Nanobody design against a BIG2 domain-containing protein from Paenibacillus

The target is a BIG2 domain-containing protein from Paenibacillus. All structures and binding outcomes below are computed, not measured, so experiments could tell a different story.

Target sequence: MRNHGKKKITVGVEDTRTLRIPLKPGLSVLKCISGNAEVLECTHDRTTVSITGLRPGVTTVCVIIGANGRPAMQLVYAVRVVEQDEE

Starting nanobody, numbered sequentially along the chain: EVQLVESGGGLVRAGGSLRLSCAASLRPSDRPSTIMGWFRQDPGKEREFVAAIFWIDGSSSYPDSVKGRFTISKDNARNAVYLQMNNLKPEDTAVYYCAVGSFELQDISSYKYWGQGTQVTVSS

Folding the sequences together gives this model.
Amino acid sequence: MRNHGKKKITVGVEDTRTLRIPLKPGLSVLKCISGNAEVLECTHDRTTVSITGLRPGVTTVCVIIGANGRPAMQLVYAVRVVEQDEE
Amino acid sequence: EVQLVESGGGLVRAGGSLRLSCAASLRPSDRPSTIMGWFRQDPGKEREFVAAIFWIDGSSSYPDSVKGRFTISKDNARNAVYLQMNNLKPEDTAVYYCAVGSFELQDISSYKYWGQGTQVTVSS
């Protein structure tokens, strides 16, 4: 069973975590899509996606991958945003 | 399980148009990773990618053989996709299948659920 892009990650509120996206030759990240913009936001470049936690919660980041503006595949990350323990 | 119902096939002269429809029993909005697509098959040949769309943002892809003539679109409210086929050629004659999958648009192994198919016949 192949499990494309179904990865779980955790990000603290006000933290940013950058993911290097596994890419086949000739492909790049075209877009990232936050499943809930109140919980997290994302940005990207050609090879990475950066996820910033905003509010505790669980949602997804969908990463669209392709070449020459032509979408080909996507990855989905399950993201949990948690309060940080600031002792 | 997911069920897919295709409609809109038929016989048309070369240069004509057809619009295929496919309604899904799932709500693709509940699974943003959903891909819906169309494949076609001549007797004795493997299924060929025709068009597909990412549900999350509506972005789509086509092979060169149909690009500019075929357009895939979606209807969130009806949980459906459509294939508008213009300037049809005899080479487009095939059984057209609707499919649902995830991850990769053009890879047939990414599609888990398939319709029963609808015949499109393009005469000279």

1. Trial 1 makes two mutations, serine 33 to histidine in CDR1 and glutamine 106 to glutamate in CDR3. Ser33 gives a backbone hydrogen bond to the target's Gln74, while Gln106 has no lasting contact. The double variant is set against the incumbent, and its predicted binding to the target is found to be superior, so both mutations are carried forward. His33 keeps the backbone bond and adds packing against the target's Val76. Glu106 forms a salt bridge with the target's Arg70, which the binder's Ser61 now also hydrogen-bonds. A likely reason is charge: a negative side chain suits Arg70 better than a neutral one.

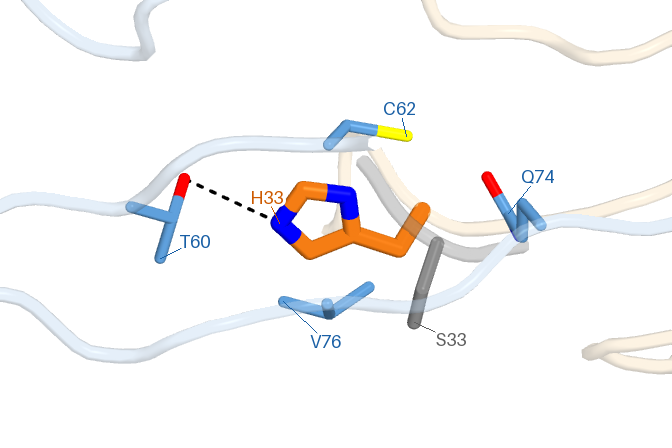
Close-up of serine 33 to histidine, with the old side chain in gray, the new one in orange, and the target's Thr60, Cys62, Gln74 and Val76 in blue. Here and below, any dashes link polar atoms that lie close in one sampled model; the text counts only contacts that most of the models share.

2. Trial 2 combines arginine 31 to glycine in CDR1 with phenylalanine 103 to threonine in CDR3. Arg31 has no steady contact. Phe103 lies against the target's His4 and Leu75 and shares a backbone-to-backbone hydrogen bond with Gln74. Once the pair is introduced, the binder becomes, by prediction, a tighter binder, and it is the new incumbent. Thr103 gives up the packing but keeps the backbone bond, and the binder's Ser102 adds a backbone hydrogen bond to Gln74. That extra bond may help, but the contacts don't show which mutation matters.

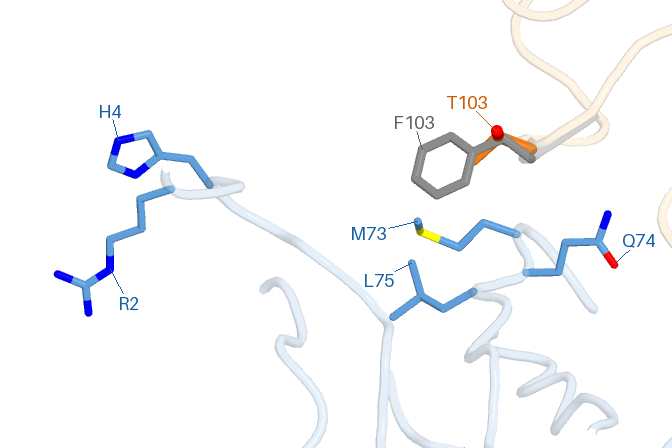
Close-up of phenylalanine 103 to threonine, with the target's Arg2, His4, Met73, Gln74 and Leu75.

3. Trial 3 puts tryptophan at two CDR2 positions: phenylalanine 54 to tryptophan and aspartate 57 to tryptophan. Phe54 packs across the target's Ile64, Pro71, Ala72, Met73 and Gln74. Asp57 makes a salt bridge with the target's Lys31 and also touches Ile33. Predicted affinity after the two mutations stands far below that of the incumbent, which stays. The model can't place this variant with confidence, so there are no new contacts to read. One inference is that tryptophan, being uncharged, cannot replace Asp57's salt bridge with Lys31.

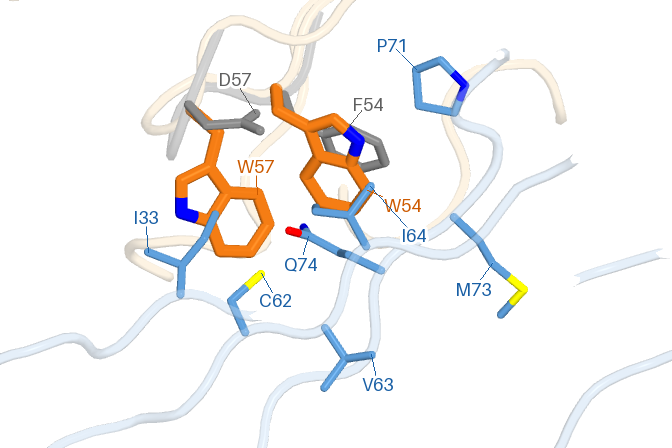
Close-up of aspartate 57 to tryptophan and phenylalanine 54 to tryptophan, laid onto the earlier design's pose, near the target's Ile33, Cys62, Ile64, Pro71 and Met73.

4. Trial 4 makes two CDR3 mutations, threonine 103 to phenylalanine and glutamate 106 to arginine. Thr103 holds the backbone bond to the target's Gln74, and Glu106 holds the salt bridge to Arg70. The model says this pair weakens the interface with the target, and the incumbent is kept. Phe103 keeps the backbone bond and packs on the target's Asn3 and His4, but Arg106 makes no steady contact and Ser61 loses its hydrogen bond to Arg70. The probable problem is arginine facing arginine, where like charges repel.

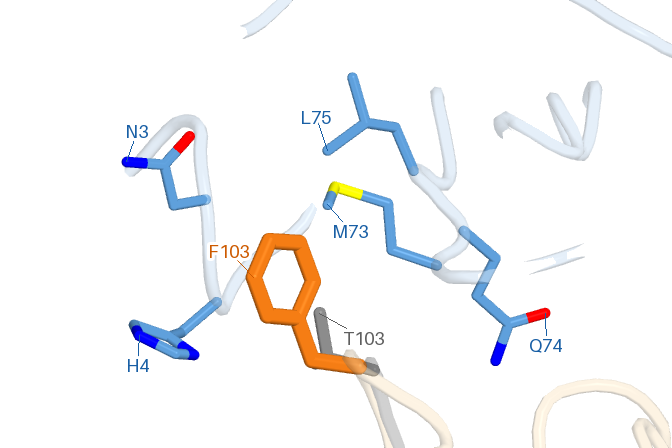
Close-up of threonine 103 to phenylalanine, with the target's Asn3, His4, Met73, Gln74 and Leu75.

5. Trial 5 has three mutations: threonine 34 to histidine and isoleucine 35 to alanine in CDR1, and serine 60 to alanine in CDR2. Thr34 has no steady contact, Ile35 only grazes the target's Gln74, and Ser60 only grazes Pro71. Benchmarked against the incumbent, the triple variant ranks higher for predicted binding, and all three mutations are carried forward. His34 now brushes Gln74, Ala35 touches nothing steadily, and Ala60 still skims Pro71. The clearer gains are at neighbors: His33 packs on the target's Cys62, and Ser59 on Pro71. The contacts don't say which mutation is responsible.

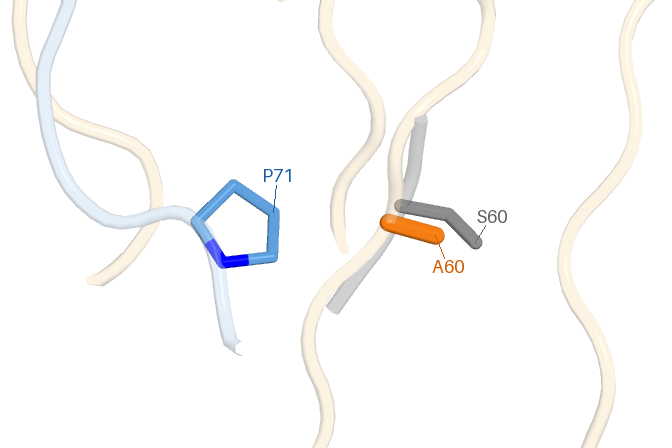
Close-up of serine 60 to alanine, with the target's Pro71.

6. Trial 6 changes phenylalanine 54 to serine and isoleucine 56 to leucine in CDR2, plus serine 102 to threonine in CDR3. Phe54 still covers the target's Ile64 and the Pro71 to Gln74 stretch, Ile56 packs on Ile33 and Cys62, and Ser102 gives a backbone hydrogen bond to Gln74. The modeled complex suggests that the triple change, versus the incumbent, greatly loosens binding to the target, so it is dropped. No trustworthy pose comes out. Serine is small and polar, so it probably can't supply the broad nonpolar surface of Phe54.

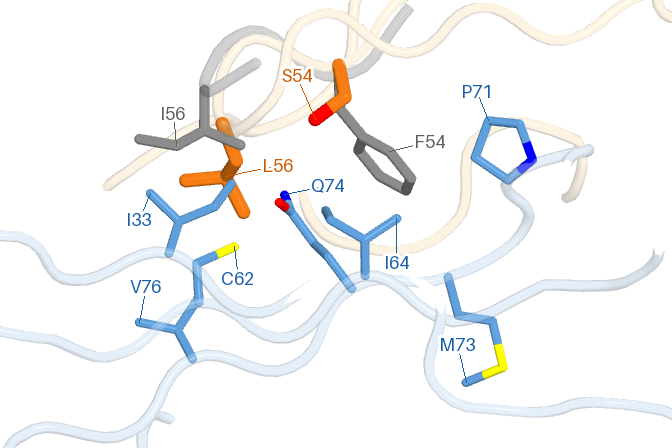
Close-up of phenylalanine 54 to serine and isoleucine 56 to leucine, laid onto the earlier design's pose, near the target's Ile33, Cys62, Ile64, Pro71 and Met73.

7. Trial 7 pairs histidine 34 to asparagine in CDR1 with glutamate 104 to leucine in CDR3. His34 just brushes the target's Gln74. Glu104 forms a salt bridge with the target's Lys24 and packs on Met73. The double variant is set against the incumbent, and its predicted binding is found to be far inferior; the incumbent stays. Asn34 brushes Gln74 as before, and Leu104 still packs on Met73, but the salt bridge is gone. Losing the negative charge opposite Lys24 is the likeliest reason.

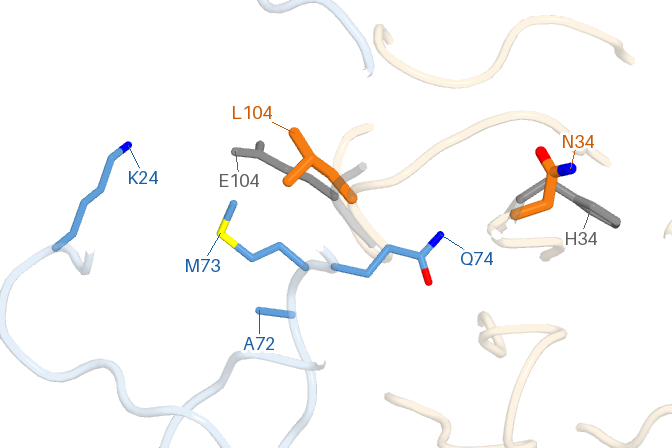
Close-up of glutamate 104 to leucine and histidine 34 to asparagine, with the target's Lys24, Ala72, Met73 and Gln74.

8. Trial 8 tests phenylalanine 54 to tryptophan in CDR2 with leucine 105 to valine in CDR3. Phe54 has the broad packing already described. Leu105 packs on the target's Pro71 and shares a backbone-to-backbone hydrogen bond with Ala72. Once both are introduced, the binder becomes a much weaker binder in the prediction, and neither is kept. The pose is again too uncertain to read contacts from. Tryptophan is larger than phenylalanine and may not fit here, though valine 105 could share the blame.

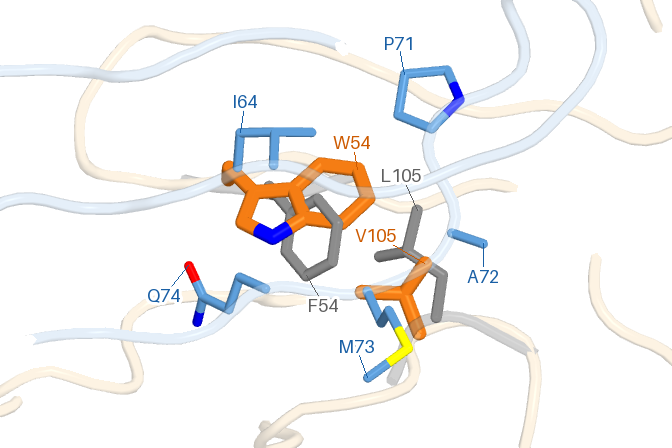
Close-up of phenylalanine 54 to tryptophan and leucine 105 to valine, with the target's Ile64, Pro71, Ala72, Met73 and Gln74.

9. Trial 9 makes three mutations: histidine 34 to isoleucine in CDR1, serine 59 to aspartate in CDR2 and glutamate 106 to arginine in CDR3. His34 grazes the target's Gln74, Ser59 packs on Pro71, and Glu106 pairs with Arg70. Predicted affinity after the triple change stands far below that of the incumbent, which remains in place. Asp59 does gain a salt bridge with the target's Lys31 and keeps touching Pro71, and Ile34 still grazes Gln74. Arg106, however, sits near Arg70 with the same charge, and Ser61 loses its hydrogen bond there. That repulsion probably outweighs the new salt bridge.

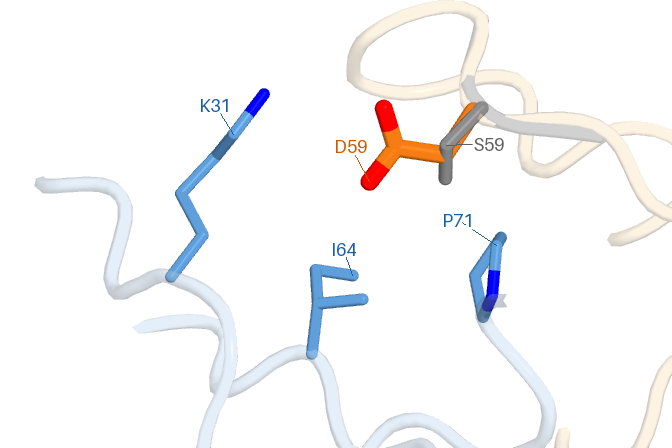
Close-up of serine 59 to aspartate, with the target's Lys31, Ile64 and Pro71.

10. Trial 10 replaces glycine 31 with leucine in CDR1 and isoleucine 108 with glutamate in CDR3. Neither original residue has a steady target contact. The model says the pair weakens the interface with the target, and the incumbent holds. The new residues don't touch the target steadily either, yet His33 loses its packing on the target's Thr60 and Cys62, and Ser102 loses its backbone bond to Gln74. The effect looks indirect, and the contacts don't reveal which mutation causes it.

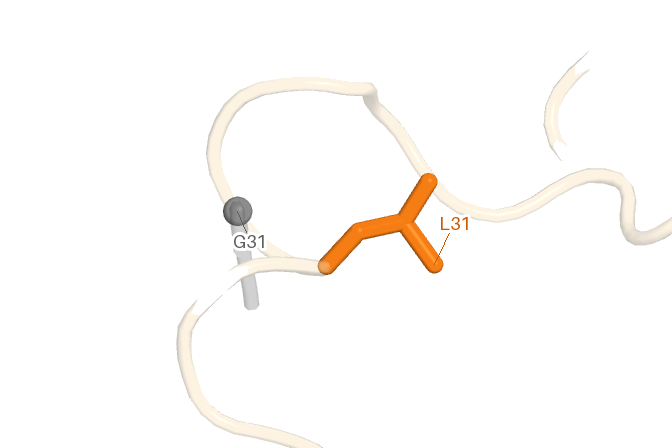
Close-up of glycine 31 to leucine, with no target residue close enough to be drawn.

11. Trial 11 combines histidine 33 to isoleucine in CDR1 with isoleucine 108 to proline in CDR3. His33 packs on the target's Thr60, Cys62 and Val76 and gives a backbone hydrogen bond to Gln74; Ile108 touches nothing steadily. Benchmarked against the incumbent, this variant ranks lower for predicted binding and is set aside. Ile33 has no steady contact at all, and Ser102's backbone bond disappears. His34 gains a hydrogen bond to Gln74 and Thr103 packs on it, which apparently doesn't compensate. Proline 108 may contribute to the shift.

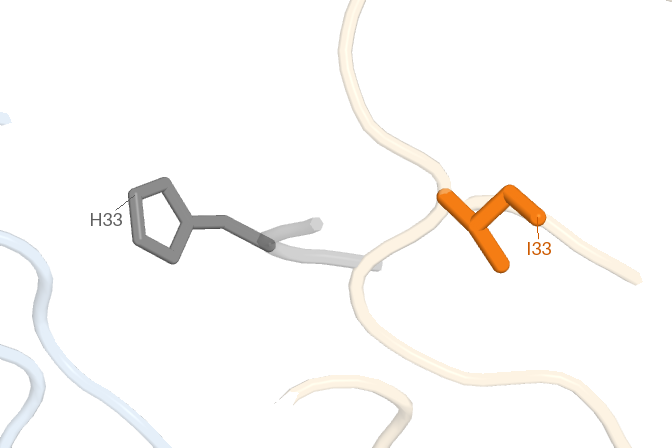
Close-up of histidine 33 to isoleucine, with the old binder laid onto the new pose and no target residue close enough to be drawn.

12. Trial 12 changes isoleucine 56 to valine and serine 61 to methionine, both in CDR2. Ile56 packs on the target's Ile33 and Cys62. Ser61 hydrogen-bonds Arg70 and packs on Pro71. The modeled complex suggests that the pair, versus the incumbent, loosens binding to the target, so the incumbent stays. Val56 keeps both contacts. Met61 packs on Arg70 and Pro71 without the hydrogen bond, and Arg70 trades its salt bridge with Glu106 for one with the binder's Asp64. Nonpolar methionine is probably a poor substitute for serine beside a charged arginine.

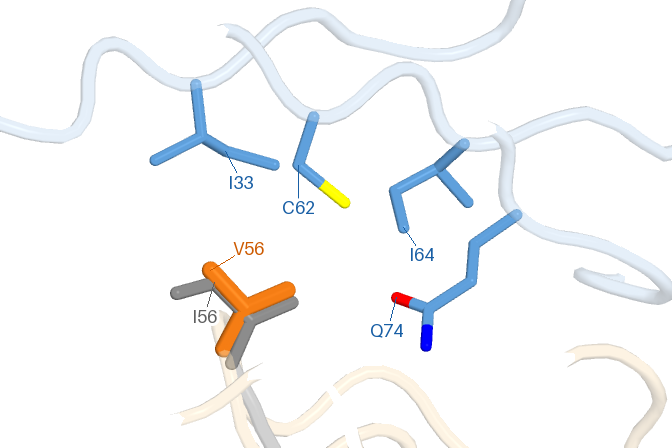
Close-up of isoleucine 56 to valine, with the target's Ile33, Cys62, Ile64 and Gln74.

13. Trial 13 makes two neighboring CDR3 mutations, serine 102 to arginine and threonine 103 to isoleucine. Both old residues reach the target's Gln74 through backbone hydrogen bonds. The double variant is set against the incumbent, and its predicted binding is found to be about the same; the incumbent is retained. Arg102 and Ile103 keep those same bonds. This makes sense if the backbone does the work here, leaving the side chains fairly free to vary.

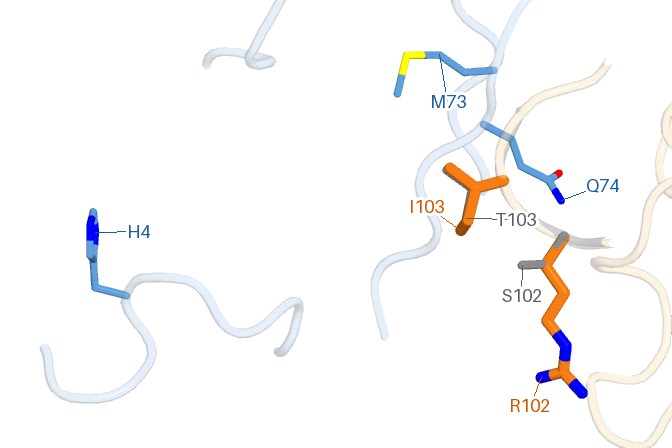
Close-up of threonine 103 to isoleucine and serine 102 to arginine, with the target's His4, Met73 and Gln74.

14. Trial 14 tests serine 59 to arginine in CDR2 with leucine 105 to phenylalanine in CDR3. Ser59 packs on the target's Pro71, as does Leu105, which also has its backbone pairing with Ala72. Once both are introduced, the binder becomes, by prediction, a far weaker binder, and the incumbent is unchanged. The model offers no reliable placement. Both replacements are bulkier than the originals, so crowding around Pro71 is a plausible cause, but the two can't be separated.

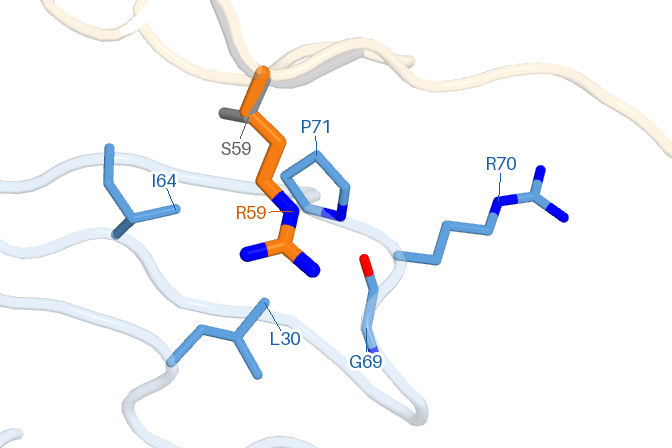
Close-up of serine 59 to arginine, laid onto the earlier design's pose, near the target's Leu30, Ile64, Gly69, Arg70 and Pro71.

15. Trial 15 pairs serine 59 to asparagine in CDR2 with glutamate 104 to tyrosine in CDR3. Ser59 packs on the target's Pro71; Glu104 bridges to Lys24 and packs on Met73. Predicted affinity after the pair stands far below that of the incumbent, which is kept. Asn59 still packs on Pro71, and Tyr104 still packs on Met73, joined there by Thr103. What vanishes is the salt bridge, and uncharged tyrosine can't restore it, which is the likely reason.

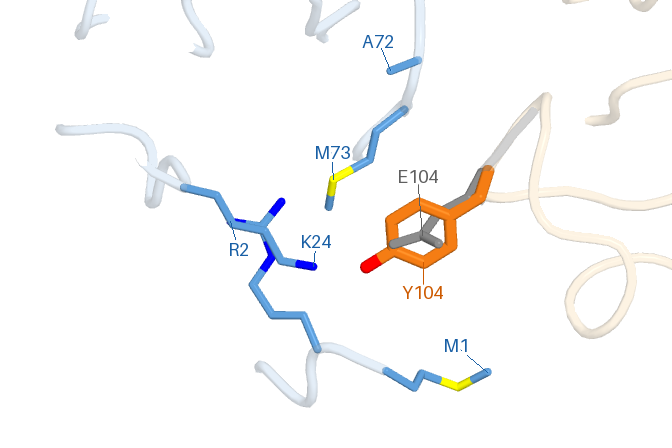
Close-up of glutamate 104 to tyrosine, with the target's Met1, Arg2, Lys24, Ala72 and Met73.

16. Trial 16 makes two CDR2 mutations, phenylalanine 54 to leucine and isoleucine 56 to aspartate. Phe54 packs on the target's Ile64 and Pro71 through Gln74, and Ile56 on Ile33 and Cys62. The model says the pair severely weakens the interface with the target, and the incumbent stands. No dependable pose emerges. A charged aspartate is probably a bad match for the nonpolar Ile33, while leucine also lacks the aromatic ring of Phe54.

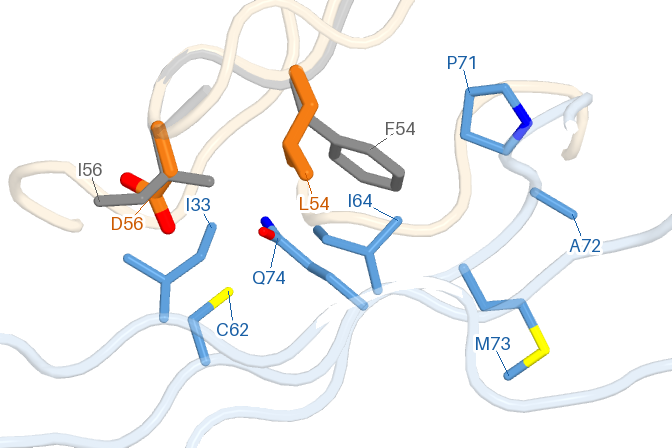
Close-up of phenylalanine 54 to leucine and isoleucine 56 to aspartate, laid onto the earlier design's pose, near the target's Ile33, Cys62, Ile64, Pro71 and Met73.

The overall best is therefore the variant from trial 5, which also carries the mutations of trials 1 and 2. It is predicted to bind far better than the starting nanobody.

Final sequence: EVQLVESGGGLVRAGGSLRLSCAASLRPSDGPHHAMGWFRQDPGKEREFVAAIFWIDGSASYPDSVKGRFTISKDNARNAVYLQMNNLKPEDTAVYYCAVGSTELEDISSYKYWGQGTQVTVSS

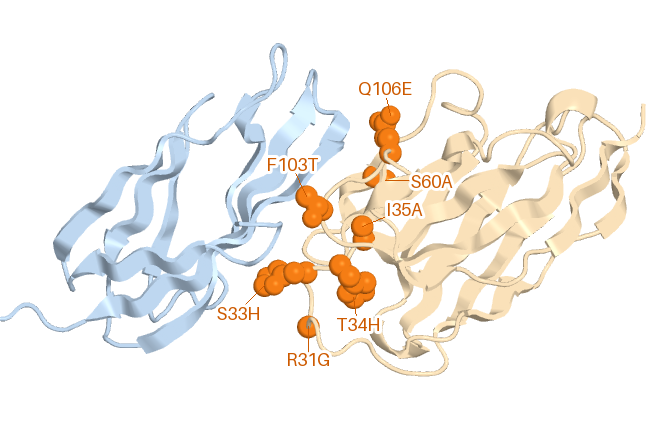
The whole final complex, with the target in pale blue, the binder in pale orange, and the side chains that differ from the start as orange spheres.

So what does this target want? The predictions favor a nonpolar center ringed by matched charges. At the center, they favor phenylalanine at 54: tryptophan, serine and leucine all appear only in far weaker variants, though always alongside other mutations. Leucine at 105 has similar support, with the same caveat. Position 56 favors a nonpolar side chain; valine keeps the contacts of isoleucine, but its own effect on binding isn't isolated.

Around that center, the target's lysines and arginine call for acids. Glu104 faces Lys24, and both uncharged replacements come with large predicted losses even though packing on Met73 survives. Glu106 faces Arg70, and arginine there does badly in two different combinations. Asp57 pairs with Lys31, but its only test is clouded by a change at 54.

Small serines at 59 and 61 look worth keeping near Pro71 and Arg70, and His33 is favored over isoleucine, all with the doubt that comes from paired mutations. Positions 102 and 103 seem more forgiving, since their backbones make the key bonds to Gln74. Above all, the predictions advise against putting positive charge opposite Arg70, giving up the acid opposite Lys24, or disturbing Phe54.